Mutating a nanobody against bacterial ribosome hibernation promoting factor

Target, bacterial ribosome hibernation promoting factor: MQMNITTRHYPDMTDALRAGVEDRLFKMERFFDRILEARVILTGEKHRHQAEITLHLPRGKRLSAKEVSTSMETAVDMAAKKIESQVKKFKEKRRDRKRVSVKI

Starting nanobody, numbered sequentially along the chain: QVQLAESGGGLVQPGGSLRLSCSASGGIDDIALLGWYRQAPGKQRELVASIYSDKPDYTNYADSVKGRFTISRDNVEKRVYLEMNNLKPEDTAVYYCNAIKPFKSYWGQGTQVTVSS

This is the structural model for those sequences.
């Protein structure tokens, strides 16, 4: 999985925040190993922090989650939980479709 | 809270070797990243090497130490090691153990490494 972490108006990204983002992405890869690319955009304003996670999956599929909080860490945590739920649903839906095709 | 303790620093001649050890204690179950930083006098602290808990084969090294330094973990004792070979005078610094739990860094007090003839 390739990772691209970009900041917008958030010059104070720490090594701890970066490692926390990367750790969440590695955990997703462990349960779904077909993630091609993860793109993370961290946008800062005075009291409003936004984290957007986009995953590029095979066959052009995209999954995306965006969260806003008063802290960037919370925004990342919330966005990661949303995107993880979407990955789980995508994995289950793809498996169900494959089983139906084989029976026919 | 994580407490980190470094050992293995010292004085060594150019071309020599040292092995640094760091033990972690306290709330260590959710450590995402373990690593080593160093700071020479008058310079900024820099990453030397790091290793992920969930991808133990995924290591990062500073370009200046690639091929000479190796980071490793002891899964049983919650230790991280830095094997330093072919040491050079420019490797002289205080070496700090670092642990990152999601979104927070913890640091050891540092161990001095001096490479001098």
């Amino acid at each position: 999985m390739q990772m691209n972490i970009t900041t917008r108006h958030y010059p104070d990204m720490t090594d701890a925040l970066r490692a926390g983002v990367e750790d969440r992405l590695f955990k997703m890869e462990r349960f779904f190993d077909r993630i091609l690319e993860a793109r993370v955009i961290l946008t800062g304003e005075k009291h409003r922090h936004q984290a957007e996670i986009t995953l590029h999956l095979p066959r052009g599929k995209r999954l995306s989650a965006k969260e806003v909080s008063t802290s960037m860490e919370t925004a990342v945590d919330m966005a990661a939980k949303k995107i993880e739920s979407q990955v789980k649903k995508f994995k289950e839906k793809r498996r169900d479709r494959k089983r139906v095709s084989v029976k026919i | 809270q994580v407490q980190l303790a470094e050992s293995g620093g010292g004085l060594v001649q150019p071309g020599g070797s040292l092995r640094l050890s760091c033990s972690a204690s306290g709330g260590i179950d959710d450590i995402a990243l373990l690593g080593w930083y160093r700071q020479a006098p008058g310079k900024q602290r820099e990453l030397v090497a790091s290793i992920y808990s969930d991808k133990p084969d995924y290591t990062n090294y500073a370009d200046s130490v690639k091929g000479r330094f190796t980071i490793s973990r002891d899964n049983v004792e919650k230790r991280v090691y830095l094997e330093m070979n072919n040491l050079k005078p420019e490797d002289t610094a205080v070496y700090y153990c670092n642990a990152i739990k999601p979104f927070k860094s913890y640091w050891g007090q540092g161990t001095q490494v001096t490479v001098s003839s």

All structures here are computer models, and every binding outcome is a prediction drawn from them, not a measurement.

Problem: How does F103->R, in the binder's CDR3 loop, compare with the starting design?

Solution: It ranks lower. The mutation trades an aromatic ring for a positive charge, but neither design has a reliable placement on the target, so contacts cannot explain the difference. The starting design remains the current lead.

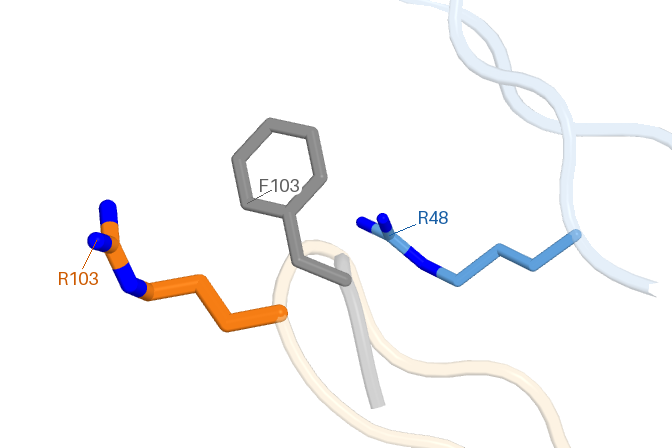
F103->R near target R48, with the old binder laid onto the new pose; close-ups show the old side chain gray, the new one orange and target residues blue. The close-ups each come from a single predicted structure, whose polar contacts are dashed; the description keeps to bonds found in a majority of the models.

Problem: What does K104->A do at the next CDR3 position?

Solution: It underperforms in silico and is dropped. Alanine removes lysine's charge and most of its length, but the binding mode is too uncertain to say which matters.

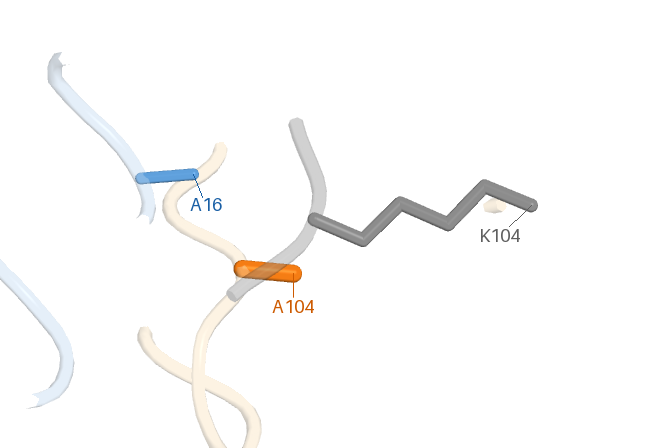
K104->A with target A16.

Problem: How does S105->V, also in CDR3, fare?

Solution: The mutation is predicted to impair binding. A small hydroxyl side chain becomes branched and nonpolar, and the binder's position stays unresolved.

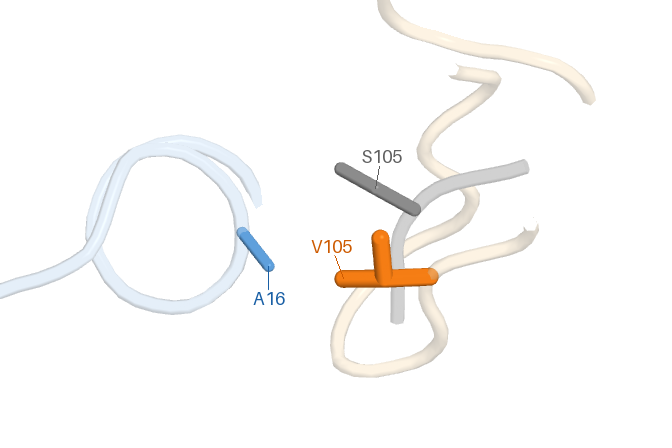
S105->V with target A16.

Problem: What happens with F103->T?

Solution: This variant ranks below the current lead. Threonine is much smaller and more polar than phenylalanine, though there are no dependable contacts to compare.

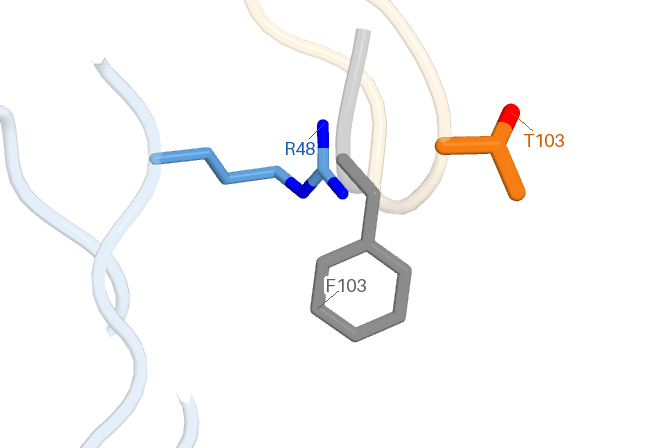
F103->T near target R48, with the old binder laid onto the new pose.

Problem: What is the effect of I100->M in CDR3?

Solution: It underperforms in silico. Both residues are hydrophobic, so isoleucine's stiffer, branched shape may matter, but the uncertain models cannot confirm that.

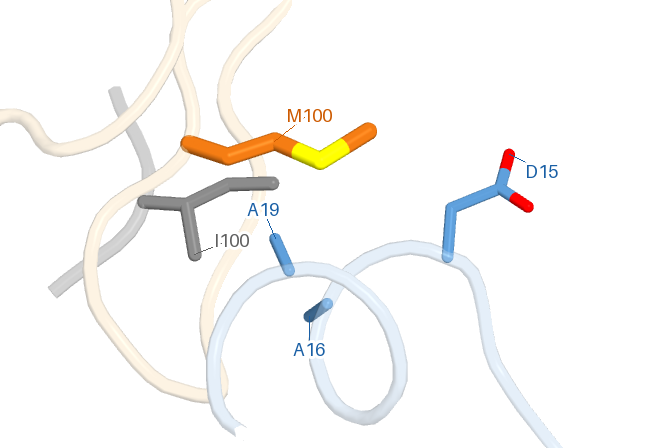
I100->M with target D15, A16 and A19.

Problem: In the binder's CDR2, how does Y52->W compare?

Solution: It ranks about level with the current lead and is not kept. Tryptophan preserves aromatic character with a larger ring system, and the placement remains in doubt.

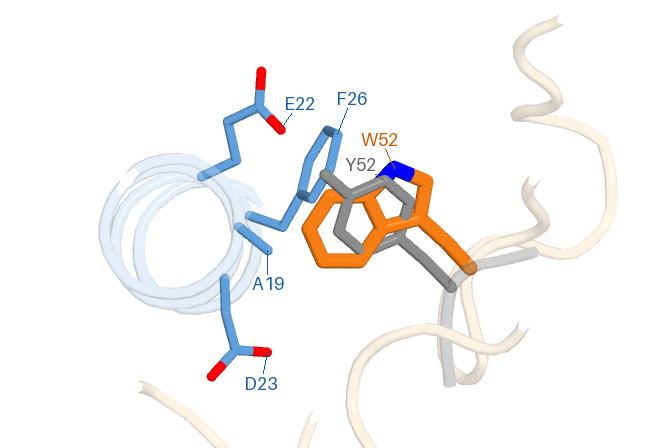
Y52->W with target A19, E22, D23 and F26.

Problem: How does F103->S fare in this round?

Solution: Predicted binding is impaired. Serine leaves almost none of phenylalanine's nonpolar surface, a possible cause that these unsettled models cannot verify.

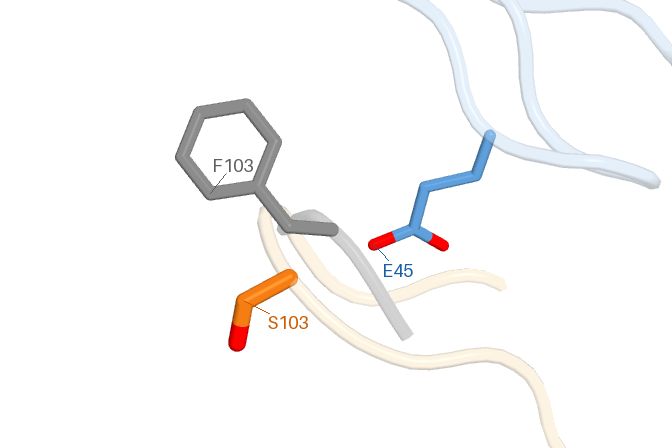
F103->S near target E45, with the old binder laid onto the new pose.

Problem: What does L33->D do in CDR1?

Solution: The design ranks lower. A hydrophobic side chain becomes a short acid, which is costly to bury, although neither model reliably shows its surroundings.

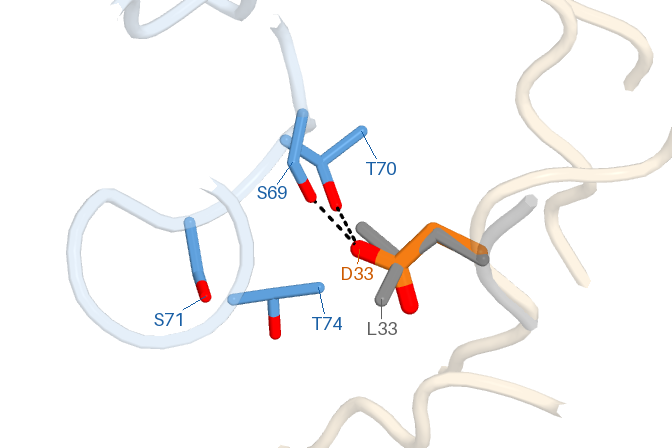
L33->D near target S69, T70, S71 and T74, with the old binder laid onto the new pose.

Problem: Where does F103->I rank?

Solution: It falls below the current lead, again without a trustworthy binding mode. Since isoleucine is also nonpolar, hydrophobicity alone seems insufficient here; the ring's size or flatness may count.

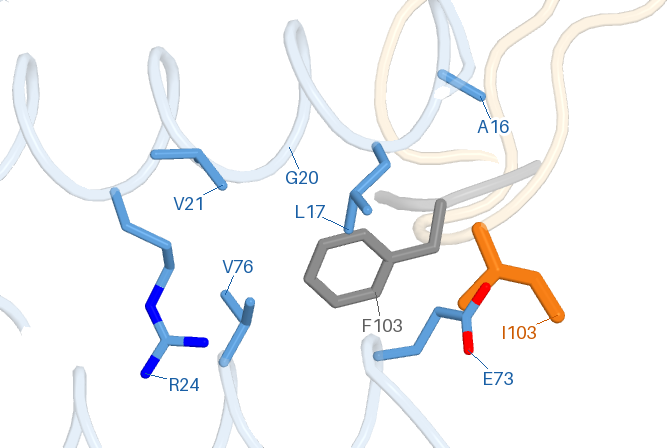
F103->I with target A16, L17, G20, V21, R24, E73 and V76.

Problem: What follows from Y58->H in CDR2?

Solution: The ranking is essentially unchanged, and the mutation is left behind. Histidine offers a smaller, more polar ring, with the binder's placement still undetermined.

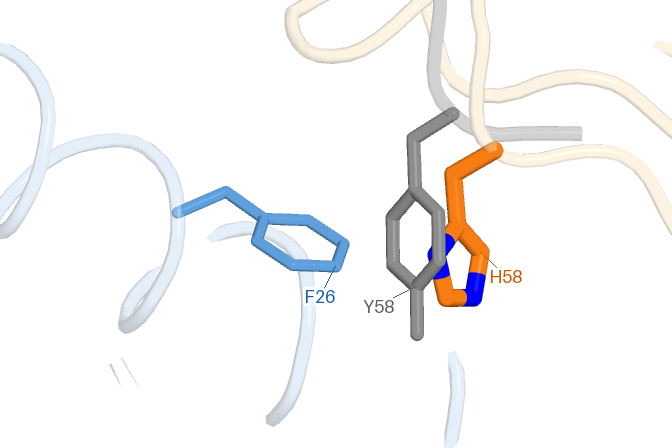
Y58->H with target F26.

Problem: How does Y52->E compare with the current lead?

Solution: It underperforms in silico. Tryptophan was tolerated where glutamate is not, which suggests a preference for a ring, though no reliable contacts support that in this round.

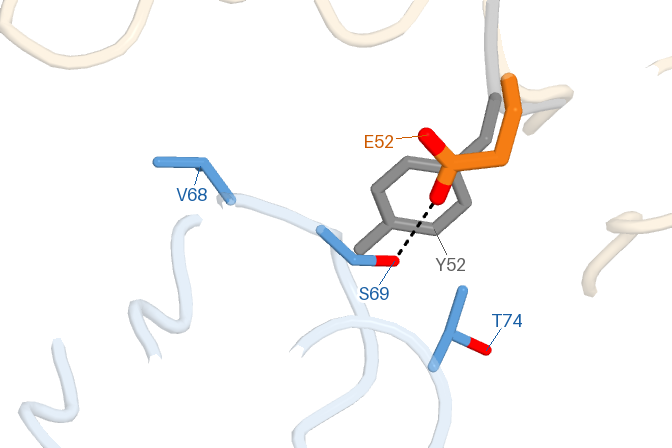
Y52->E near target V68, S69 and T74, with the old binder laid onto the new pose.

Problem: What does P102->D do in CDR3?

Solution: It outperforms the starting design in silico by a wide margin, and this variant becomes the current lead. The binder now has a credible placement, yet its D102 makes no consistent contact with the target, so direct contacts do not explain the gain. Proline restricts the backbone, and replacing it may let CDR3 adopt a shape that fits.

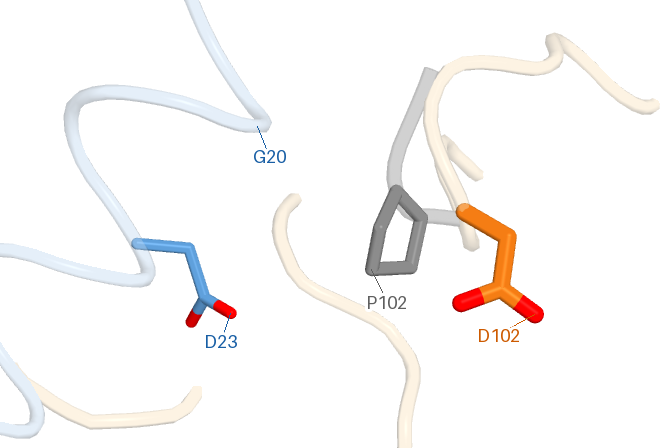
P102->D with target G20 and D23.

Problem: With D102 in place, how does S105->T fare?

Solution: Predicted binding is about the same, so serine stays. Either residue only grazes target A16, and threonine's extra methyl group apparently adds little at this edge of the interface.

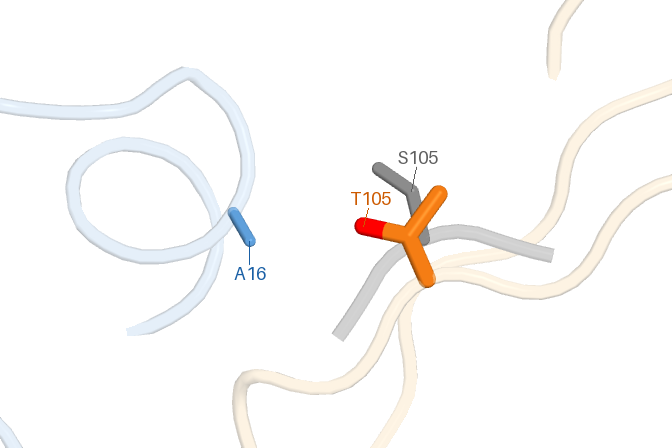
S105->T with target A16.

Problem: What is the effect of K55->R in CDR2?

Solution: The mutation is predicted to improve binding and joins D102 in the current lead. Lysine and arginine both lie against target F26 and form a salt bridge with target E29. Since the partners are unchanged, the gain may come from geometry: arginine's flat guanidinium group can pair well with a carboxylate and sit comfortably against an aromatic ring.

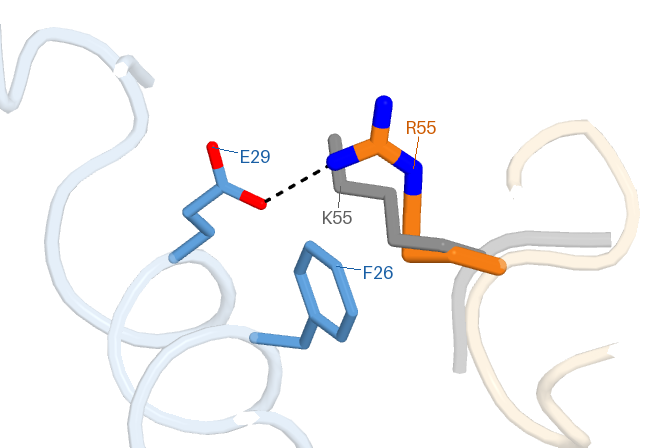
K55->R with target F26 and E29.

Problem: How does Y52->E fare on a binder carrying D102 and R55?

Solution: It ranks far lower and is discarded. The binder's Y52 rests against target A19, E22 and F26 and hydrogen-bonds to E22. With glutamate, the model loses its well-defined binding mode. Removing the ring and putting a negative charge near the acidic E22 probably both contribute.

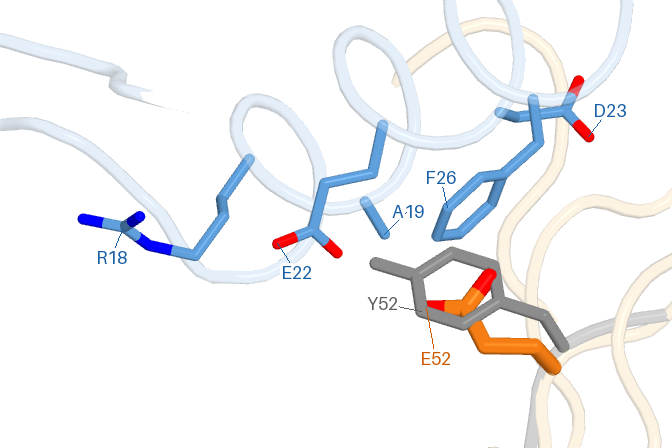
Y52->E with target R18, A19, E22, D23 and F26.

Problem: What happens with R55->I in CDR2?

Solution: This variant underperforms heavily in silico, so arginine stays. Isoleucine still meets target F26 and also touches target R30, but the salt bridge with E29 is gone. The neighboring binder residue D54 loses its contact with target K27 and its salt bridge with R30 as well. Nonpolar contact alone apparently cannot replace a long, positive side chain here.

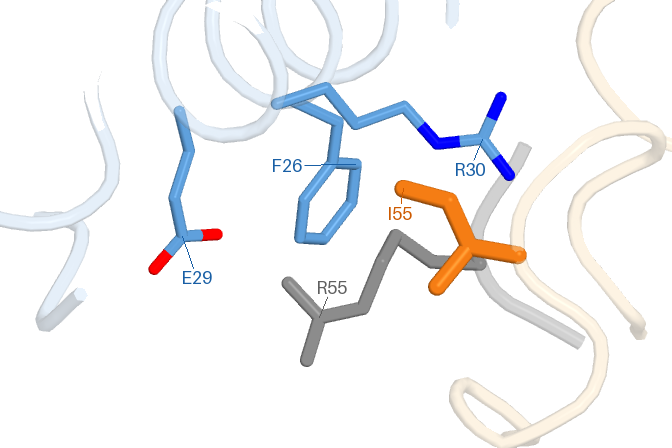
R55->I with target F26, E29 and R30.

Problem: How does F103->H compare with the current lead?

Solution: It is predicted to impair binding severely and is not kept. The binder's F103 nestles among target L17, G20, R24, E73 and V76, all in helices, and with histidine the placement becomes unreliable. Glycine's lack of a side chain likely leaves room for a broad nonpolar ring beside leucine and valine. Histidine is flat but smaller and polar, and the earlier results with arginine, threonine, serine and isoleucine also fit a need for both ring shape and hydrophobicity.

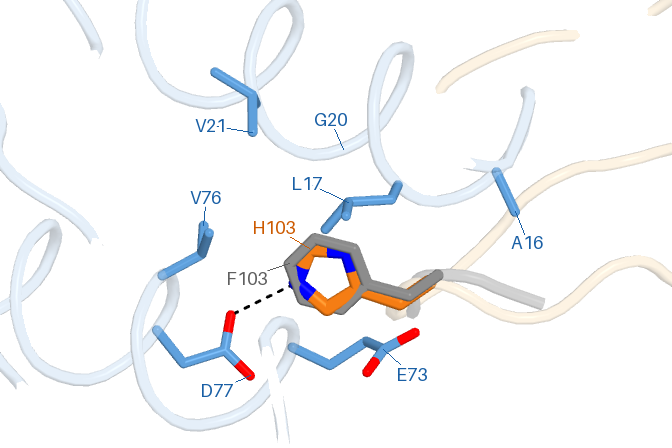
F103->H with target A16, L17, G20, V21, E73, V76 and D77.

Problem: What does D54->I do in CDR2?

Solution: It ranks higher and becomes the current lead. Aspartate touches target K27 and forms a salt bridge with R30, but it also sits near the like-charged target D23. Isoleucine gives up the bridge, removes that repulsion and lies against target F26, K27 and R30. Elsewhere, binder Y58 gains contact with target M3, and binder I100 with target D15. The relief of repulsion and the added nonpolar contact, including with the carbon stems of lysine and arginine, plausibly outweigh the lost bridge.

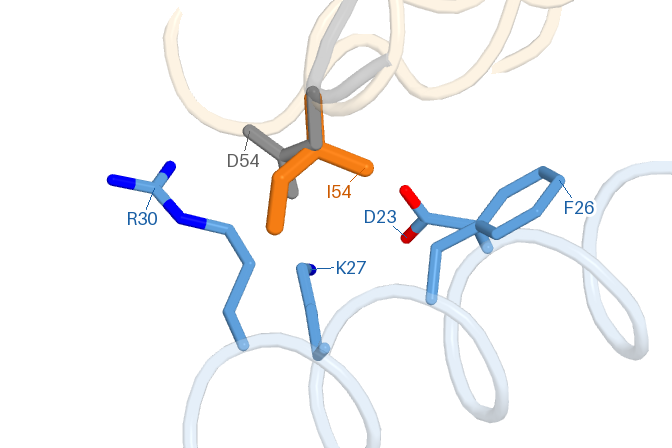
D54->I with target D23, F26, K27 and R30.

The best design overall carries P102->D, K55->R and D54->I. It ranks far above the starting nanobody, and its interface is modeled with confidence.

Final nanobody: QVQLAESGGGLVQPGGSLRLSCSASGGIDDIALLGWYRQAPGKQRELVASIYSIRPDYTNYADSVKGRFTISRDNVEKRVYLEMNNLKPEDTAVYYCNAIKDFKSYWGQGTQVTVSS

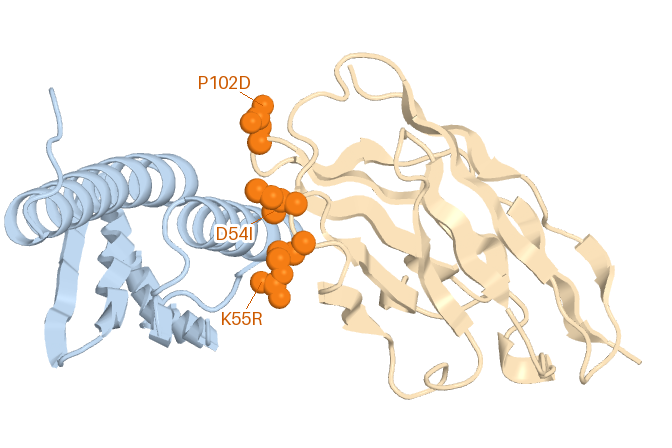
The whole final complex, with the target pale blue, the binder pale orange and the side chains that differ from the start as orange spheres.

The predictions favor a binder that covers the target's helical surface from D15 to R30, anchored by aromatic side chains. In CDR3, position 103 favors phenylalanine, seated over target G20 between L17, R24, E73 and V76. Position 102 does much better as aspartate than as proline, perhaps through loop shape. Position 100 favors isoleucine over methionine, and in the final model it covers target D15, A16 and A19.

In CDR2, binder residues 52, 54, 55 and 58 gather around target F26. Position 52 favors an aromatic ring, with tyrosine also hydrogen-bonding to target E22. Position 54 favors nonpolar isoleucine over aspartate, and position 55 favors a positive side chain for target E29, arginine more than lysine. Binder Y58 extends the interface to M3 on a target strand. Completing the modeled surface, binder A32 touches target D23, binder L33 touches target A19, and framework Y37 hydrogen-bonds to target D15.

The predictions argue against replacing F103 with polar, charged or aliphatic residues, placing acids at binder positions 33, 52 or 54, and removing the positive charge at 55. Alanine at 104 and valine at 105 are also disfavored, although those results, like the ones at 33 and 100, come from models with an uncertain binding mode.